Scientist: The target is a JAB domain-containing protein from Gammaproteobacteria, and the binder is an 80-residue minibinder. Here are both chains before any mutation.
Target: MQRAMSRAVPGLHLPHELAAGLLTRARGAAGHEICGLLTGAEAGRARHDMTIANRATRAADRFQMDIGQQIDAFRTTRCAGRLIVAIYHSHPVGEAVPSAHDRRGHGYPAIPAIIVAPGADADVIRAWWLQPSSAAECPLIIEPAERTAFL
Starting binder: DDWLDELAEQLITRGGLSEAEARKFARIFKEILKEAKKKTDDPTEIMEAFLDKLEAAQDEYPPRVIQTVILHAYDRFLKQ

The predicted pose of the binder on its target:
């Protein structure tokens, strides 16, 4: 029995187009990490990307969201009646796996982190529940073009 | 008080502050929030006023401290 035929796995849902856009921007960032927030109408279902400038001094392997843009993103999300569904950043080099620095810097304990690693051999986007001393993988479902497909 | 203790803990864990520094900053930001609450009972308006003050003060404190405060406030007041 194929796993895809069995059942949907609970987790974080990300439209194919949104995932592709994140990968494209991560590749185009000249070896610097990108970051931002994903938002949507309900927890666990991302629909919109809110890009935030990375102000880290070591932007090739660090990210620090621009404070003003982060505040503006919170305001915009709230005015739109949406929720913050995930926080994301990229790894220009290496795998979509959180470092100790990623764990310590993750300030959204109840919101998963998405790591986008365009140069990884497989699993180029992964999601994680982060605590300062631990990380647990969050199941990530890339939605096919189901709503835009005529199925 | 629970909010103050929780913020101080986050400032130590995520902001890299000593316990004394964390309590000092947590107290400062609690007073900012208390001032906002004098003007309105609406949690949305309280949080907007708080965020305005943080944005105006962002250059007065280390970026990691401001970010930790913003995220703690989001978890406490906007998500609940």
How does this starting design sit?

Colleague: Every structure and every binding effect we discuss here is computed; none has been measured. In the model, three binder helices meet the target. Helices 3 and 4 lie along a target helix that shows I67, I71, F74, R75 and R78. On helix 3, L51 rests against I71, while E48, D52 and E55 form salt bridges with R75. On helix 4, I66, I70 and Y74 cover I67, I71, F74 and I84, and L71 reaches F74 and the loop at G107 and Y108. Helix 1 adds R14, whose side chain hydrogen-bonds to the backbone of the target's H106, and T13, which touches P132. This design is our first reference.

Scientist: Start with P63->G, at the beginning of binder helix 4. Does that variant bind the target less or more avidly than the reference?

Colleague: About equally avidly, by prediction, so the reference stays. P63 rests against the target's Q64, whereas G63 only grazes Q64 and I67. Two contacts elsewhere also go: E48 against R75, and L71 against G107. Glycine has no side chain to offer, so the likely reading is that this spot contributes little.

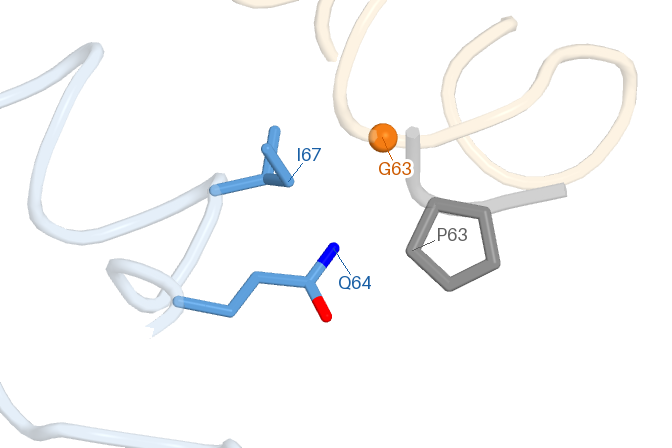
Close-up of P63->G, with the old side chain in gray, the new one in orange and the target's Q64 and I67 in blue. The close-ups each come from a single predicted structure, whose polar contacts are dashed; the discussion ignores those that don't recur across predictions.

Scientist: Next is R14->K on helix 1. It keeps the positive charge. Does it retain less affinity than the reference?

Colleague: Yes, it is predicted to retain less, and it is not carried forward. R14 hydrogen-bonds to the backbone of H106 and lies against G107 and P132 of the target. With K14 the model doesn't settle on a trustworthy arrangement, so there are no new contacts to compare. Lysine has fewer hydrogen-bonding groups than arginine, which may be why charge alone isn't enough.

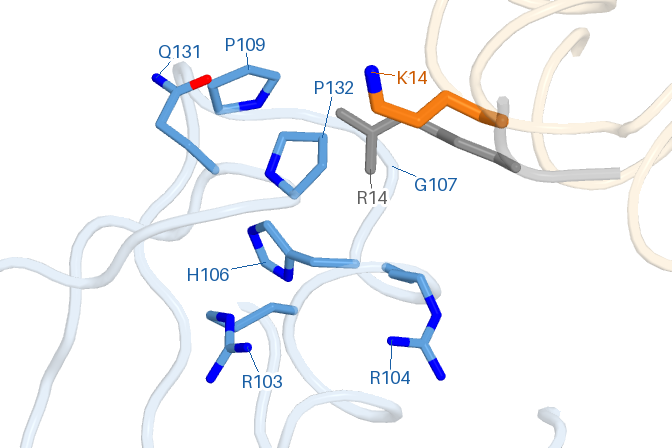
Close-up of R14->K beside the target's R103, R104, H106, G107, P109, Q131 and P132.

Scientist: K79->R sits in the loop at the binder's C-terminal end. Is it predicted to be an improvement on the reference?

Colleague: No, roughly equal, so the reference is unchanged. Neither K79 nor R79 holds a steady contact with the target. Both are long and positively charged, and a like-for-like swap away from the interface would be expected to matter little.

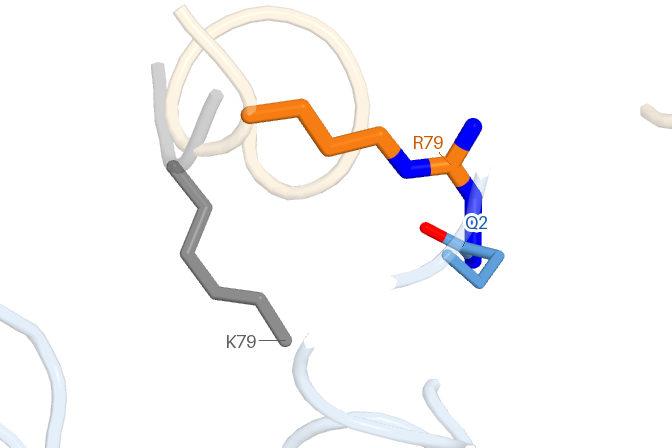
Close-up of K79->R, with the old binder laid onto the new pose and the target's Q2 drawn.

Scientist: T44->E puts a negative charge on helix 3, near the target's R78. What happens to binding?

Colleague: It likely stays put, and the mutation isn't kept. T44 hydrogen-bonds to R78 and touches it. E44 still touches R78 and forms a salt bridge with it. Opposite charges suit each other here, but the new bridge seems only to replace what threonine already provides.

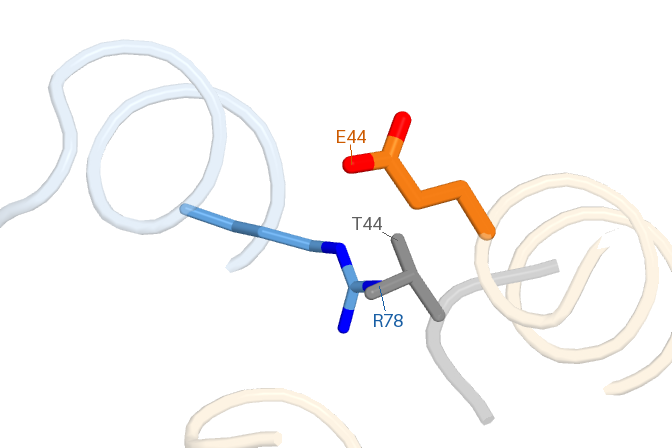
Close-up of T44->E facing the target's R78.

Scientist: Now Y74->E, on helix 4. Does the variant bind less or more avidly than the reference?

Colleague: Less avidly, according to the prediction, so Y74 stays. The tyrosine lies against the target's F74 and I84, both hydrophobic. With E74 no reliable complex emerges, and its contacts can't be read. A charged side chain is a poor match for a greasy surface, which probably explains the drop.

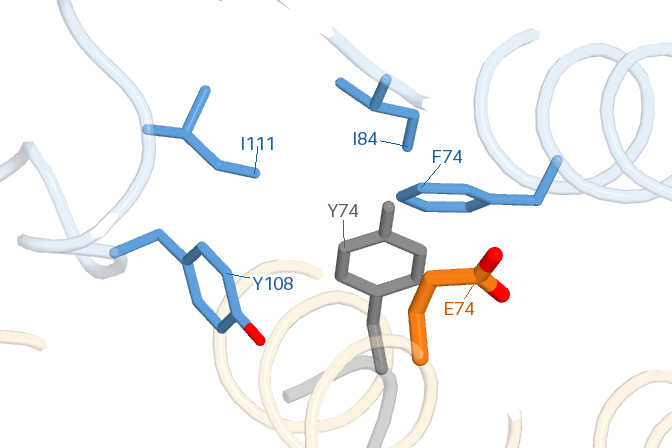
Close-up of Y74->E among the target's F74, I84, Y108 and I111.

Scientist: I66->Y, also on helix 4, swaps an aliphatic side chain for a larger aromatic one. Does it hold less affinity than the reference?

Colleague: Yes, less, as modelled, and the reference stands. I66 rests against the target's I67. The Y66 model is too uncertain to show where the ring goes. Tyrosine is bulkier and carries a polar hydroxyl, so it may not fit the space isoleucine fills.

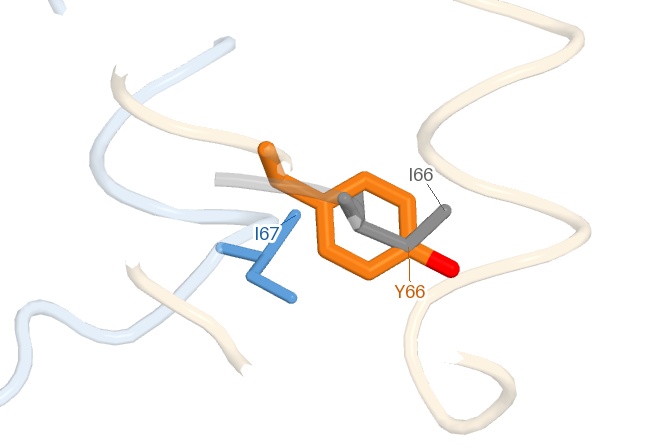
Close-up of I66->Y next to the target's I67.

Scientist: L51->V, in the middle of helix 3, stays hydrophobic but gets smaller. Is it predicted to improve on the reference?

Colleague: No, it's a large step backward, and L51 is retained. Leucine rests against the target's I71. With V51 the predicted complex loses its definition, so no replacement contact can be named. Valine is shorter than leucine and branches right beside the backbone. That change of shape may be what this position doesn't tolerate.

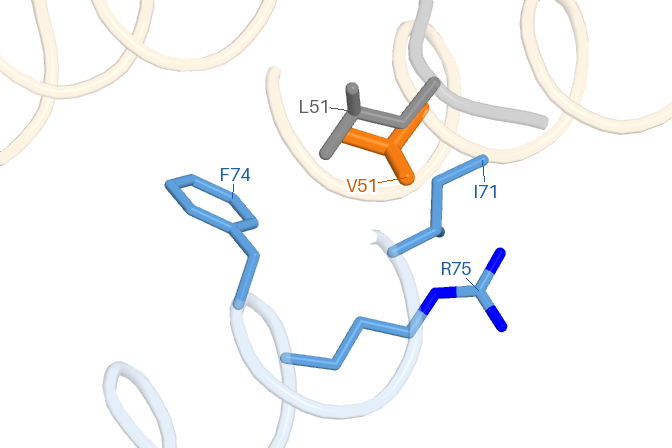
Close-up of L51->V near the target's I71, F74 and R75.

Scientist: L71->Q, on helix 4, trades a hydrophobic side chain for a polar one. What happens to binding?

Colleague: It likely goes up, and L71->Q joins the reference. L71 touches F74, G107 and Y108 of the target. Q71 gives up F74 but keeps G107 and Y108, and its side chain hydrogen-bonds to the backbone of G105 and G107. Elsewhere, R14 gains a hydrogen bond to the backbone of R104, I70 reaches I67, and D75 meets P109. A polar amide can satisfy exposed backbone in a way leucine can't, which is the likeliest reason for the gain.

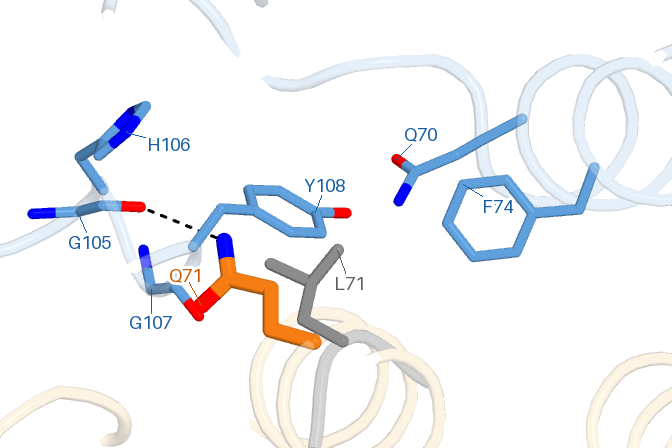
Close-up of L71->Q with the target's Q70, F74, G105, H106, G107 and Y108.

Scientist: With Q71 in place, take Q58->Y, towards the end of helix 3. Is its binding weaker or stronger than the reference's?

Colleague: Weaker, by prediction, so Q58 stays. Q58 touches only I67 of the target, while Y58 spreads over I67, G68 and I71. Yet I70 loses I67, and Q71 loses its hydrogen bond to the backbone of G105. The larger ring makes more contact locally, but perhaps at its neighbors' expense.

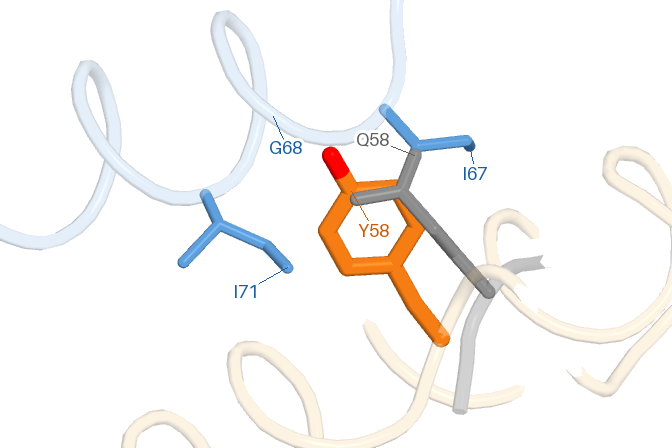
Close-up of Q58->Y over the target's I67, G68 and I71.

Scientist: D52->S removes a negative charge from helix 3, facing the target's R75. Does the variant retain less affinity than the reference?

Colleague: No, it is predicted to hold more, and D52->S is carried forward. D52 makes a salt bridge with R75, and S52 only brushes that residue. On paper a favorable contact disappears, so the contacts don't explain the gain. All they show is that this salt bridge isn't needed for a better prediction.

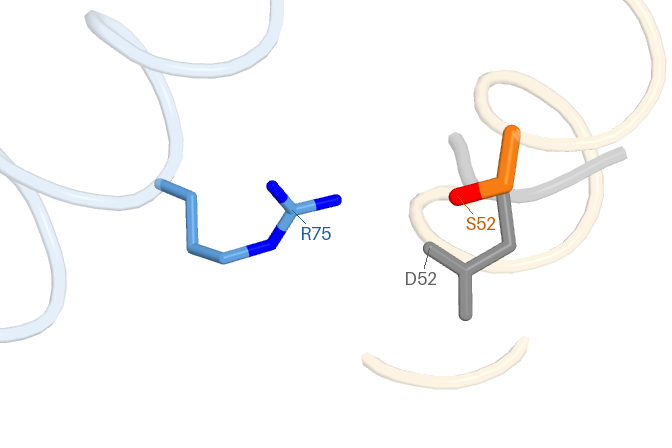
Close-up of D52->S beside the target's R75.

Scientist: The reference now has Q71 and S52. L51->I keeps the same number of carbons as leucine. Is it predicted to be an improvement?

Colleague: No, it falls far behind, and L51 remains. Leucine's contact is again the target's I71, and the I51 model gives no dependable pose. Isoleucine matches leucine in size but, like valine, branches next to the backbone. Shape, rather than greasiness alone, is therefore a plausible cause.

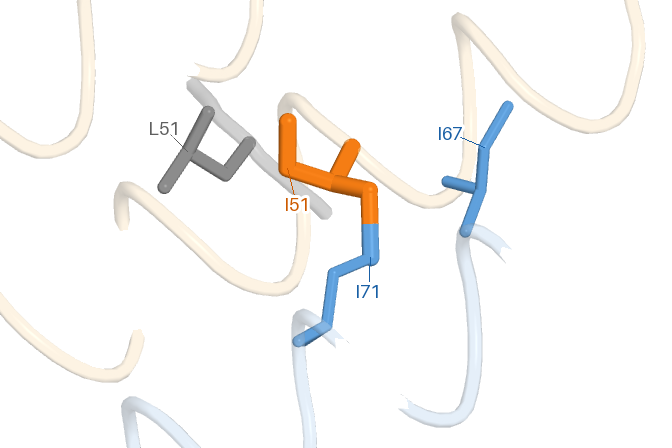
Close-up of L51->I near the target's I67 and I71.

Scientist: Y74->W keeps an aromatic side chain on helix 4 but makes it larger. What happens to binding?

Colleague: It likely goes down, and by a lot, so Y74 is kept. In the current reference, Y74 touches F74, I84, Y108 and I111 of the target. W74 holds F74 and I84 but swaps Y108 and I111 for T77 and R78. Around it, T44 gains a hydrogen bond to R78, E48 shifts its salt bridge from R78 to R75, and Q67 trades a hydrogen bond to the backbone of M65 for one to Q64. The bulkier ring seems unable to sit as tyrosine does, though the contacts alone hardly account for so large a fall.

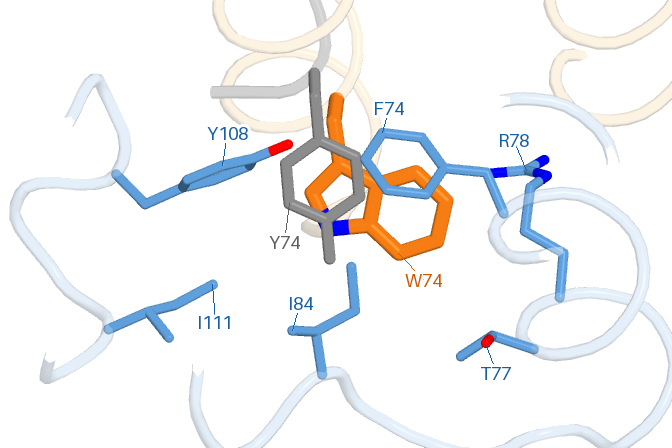
Close-up of Y74->W with the target's F74, T77, R78, I84, Y108 and I111.

Scientist: I70->L is a subtler swap on helix 4, one aliphatic side chain for another. Does it bind less or more avidly than the reference?

Colleague: Equally avidly, or close to it, in the prediction, so I70 stays. I70 touches I67, I71 and F74 of the target. L70 keeps I71 and F74 and exchanges I67 for Q70. Other contacts shuffle too: L51 reaches F74, T44 hydrogen-bonds to R78, and E48 moves its salt bridge from R78 to R75, while R14 leaves P132 and E55 leaves G68. The two side chains are alike in size and greasiness, which fits the even result.

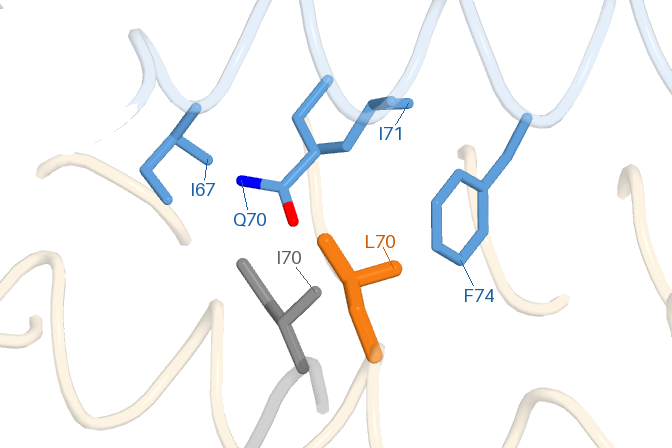
Close-up of I70->L against the target's I67, Q70, I71 and F74.

Scientist: D75->N, one position after Y74, removes a charge but keeps a similar size. Does it retain less affinity than the reference?

Colleague: No, it is expected to hold more, and N75 enters the reference. D75 rests against the target's P109. N75 instead hydrogen-bonds through its side chain to the backbone of G107. Q80 also comes to lie against L83, though I70 lets go of I71. A neutral amide probably suits this stretch of backbone better than a carboxylate.

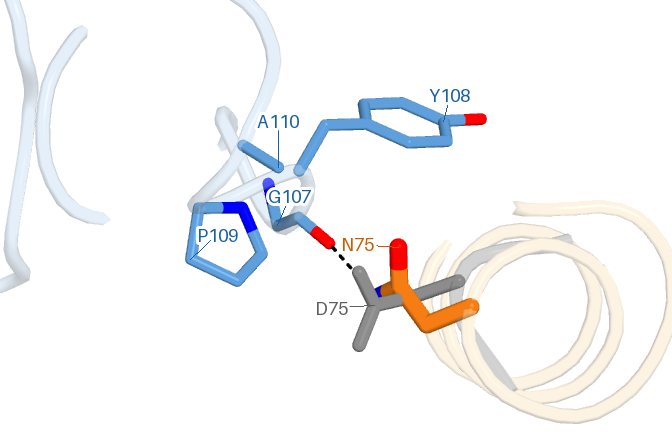
Close-up of D75->N near the target's G107, Y108, P109 and A110.

Scientist: So the reference carries Q71, S52 and N75. R14->Q replaces the arginine with a shorter, uncharged side chain. Is it predicted to be an improvement?

Colleague: No, a step backward, and R14 stays. Here R14 hydrogen-bonds to the backbone of R103, R104 and H106 and lies against R104, G107 and P132, all on the target. Q14 keeps only the hydrogen bond to the backbone of R104. T13 also loses P132, and Q71 loses its hydrogen bond to the backbone of G107. Glutamine is shorter and has fewer hydrogen-bonding groups, so it likely can't cover the same ground.

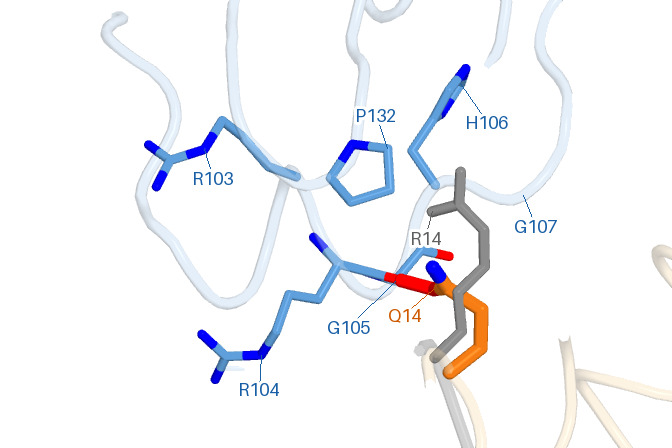
Close-up of R14->Q with the target's R103, R104, G105, H106, G107 and P132.

Scientist: L51->W puts a large aromatic side chain in the middle of helix 3. What happens to binding?

Colleague: It likely stays put, and leucine is retained. L51 touches the target's I71, and W51 touches both I71 and F74. E48 and E55 gain salt bridges with R75, but E55 also comes near D72, which has the same charge, and loses I67. T44 loses R78. Tryptophan is big but doesn't branch beside the backbone as valine and isoleucine do, which may be why it is tolerated.

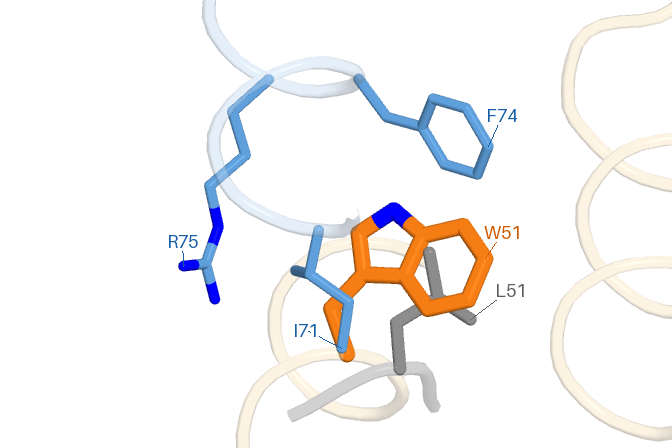
Close-up of L51->W with the target's I71, F74 and R75.

Scientist: E55->Y, one turn further along helix 3, replaces a charge with an aromatic ring. Is the variant a weaker or stronger binder than the reference?

Colleague: Weaker, as computed, so E55 is kept. E55 lies against I67, G68 and I71 of the target, and Y55 keeps G68 and I71 but not I67. Farther off, Q71 loses its hydrogen bond to the backbone of G105, and Q80 loses L83. The ring's bulk may disturb the fit, but that is a tentative reading.

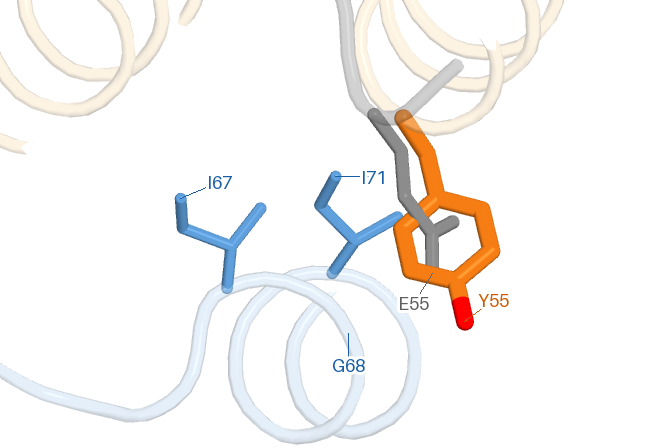
Close-up of E55->Y against the target's I67, G68 and I71.

Scientist: R14->K comes up again, this time with Q71, S52 and N75 present. Does it retain less affinity than the reference?

Colleague: Yes, it is again predicted to retain less, and arginine stays. This time the contacts can be read. R14's hydrogen bonds to the backbone of R103, R104 and H106 all vanish, and K14 merely skims R104 and G107. T13 loses P132, while E48 gains a salt bridge with R75. The positive charge is still there, so the lost hydrogen bonding is the likelier cause.

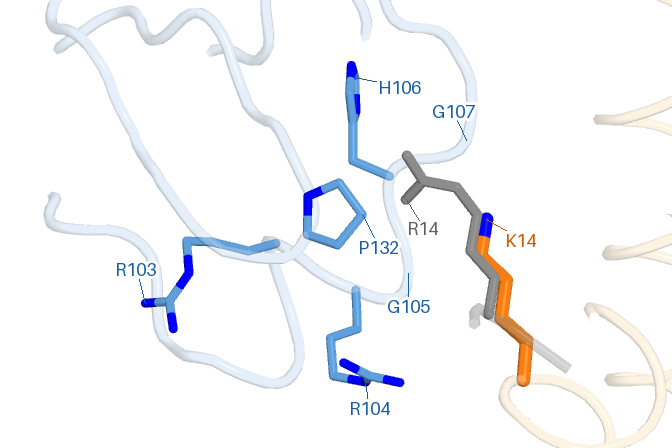
Close-up of R14->K in the updated reference, with the target's R103, R104, G105, H106, G107 and P132.

Scientist: And R14->P, at the same place on helix 1? Is it predicted to improve on the reference?

Colleague: No, it is worse, and the reference doesn't change. P14 makes no steady contact with the target, so all of R14's hydrogen bonds and packing are gone, and T13 again loses P132. Proline has a short, nonpolar side chain that can't replace arginine's hydrogen bonds, and it generally fits poorly inside a helix.

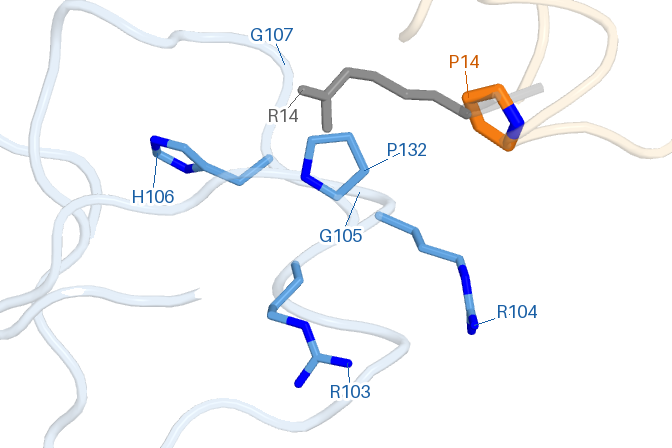
Close-up of R14->P with the target's R103, R104, G105, H106, G107 and P132.

Scientist: Which design stands as the overall best?

Colleague: The one with L71->Q, D52->S and D75->N together. It is predicted to bind far better than the starting design.
Final binder: DDWLDELAEQLITRGGLSEAEARKFARIFKEILKEAKKKTDDPTEIMEAFLSKLEAAQDEYPPRVIQTVIQHAYNRFLKQ

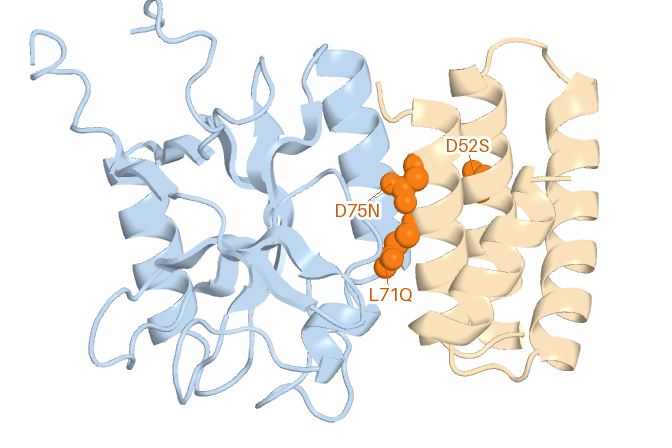
The whole final complex, with the target in pale blue, the binder in pale orange and the side chains that differ from the start as orange spheres.

Scientist: What, then, does this target want from a binder?

Colleague: The predictions favor a greasy center with a polar rim. At the center, the target's I67, I71, F74 and I84 want well-fitted hydrophobic side chains. Position 51 favors leucine, with tryptophan about as good, and valine and isoleucine are to be avoided. Position 70 accepts isoleucine or leucine. Position 66 favors isoleucine over tyrosine. Position 74 favors tyrosine, since glutamate and even tryptophan fare worse.

Scientist: And at the rim?

Colleague: The target's loop from G105 to G107, with R103 and R104 just before it, offers backbone to hydrogen-bond with. Arginine at 14 does this best among the side chains tried; lysine, glutamine and proline all lose out. Glutamine at 71 and asparagine at 75 are each predicted to help, and each gains hydrogen bonds to that backbone. Neutral amides therefore look like a good choice there.

Scientist: What about the charges facing R75 and R78?

Colleague: They deserve less faith than they seem to. Serine at 52 is favored over aspartate despite the lost salt bridge, for reasons the contacts don't reveal, and glutamate at 44 adds nothing over threonine. Extra bulk on helix 3 isn't a safe bet either: tyrosine is disfavored at both 58 and 55, even though it touches more of the target at 58. Positions 63 and 79 look permissive, though only one substitution was tried at each. Overall, the predictions favor fit at the center and hydrogen bonds at the loop over simply adding contacts or charge.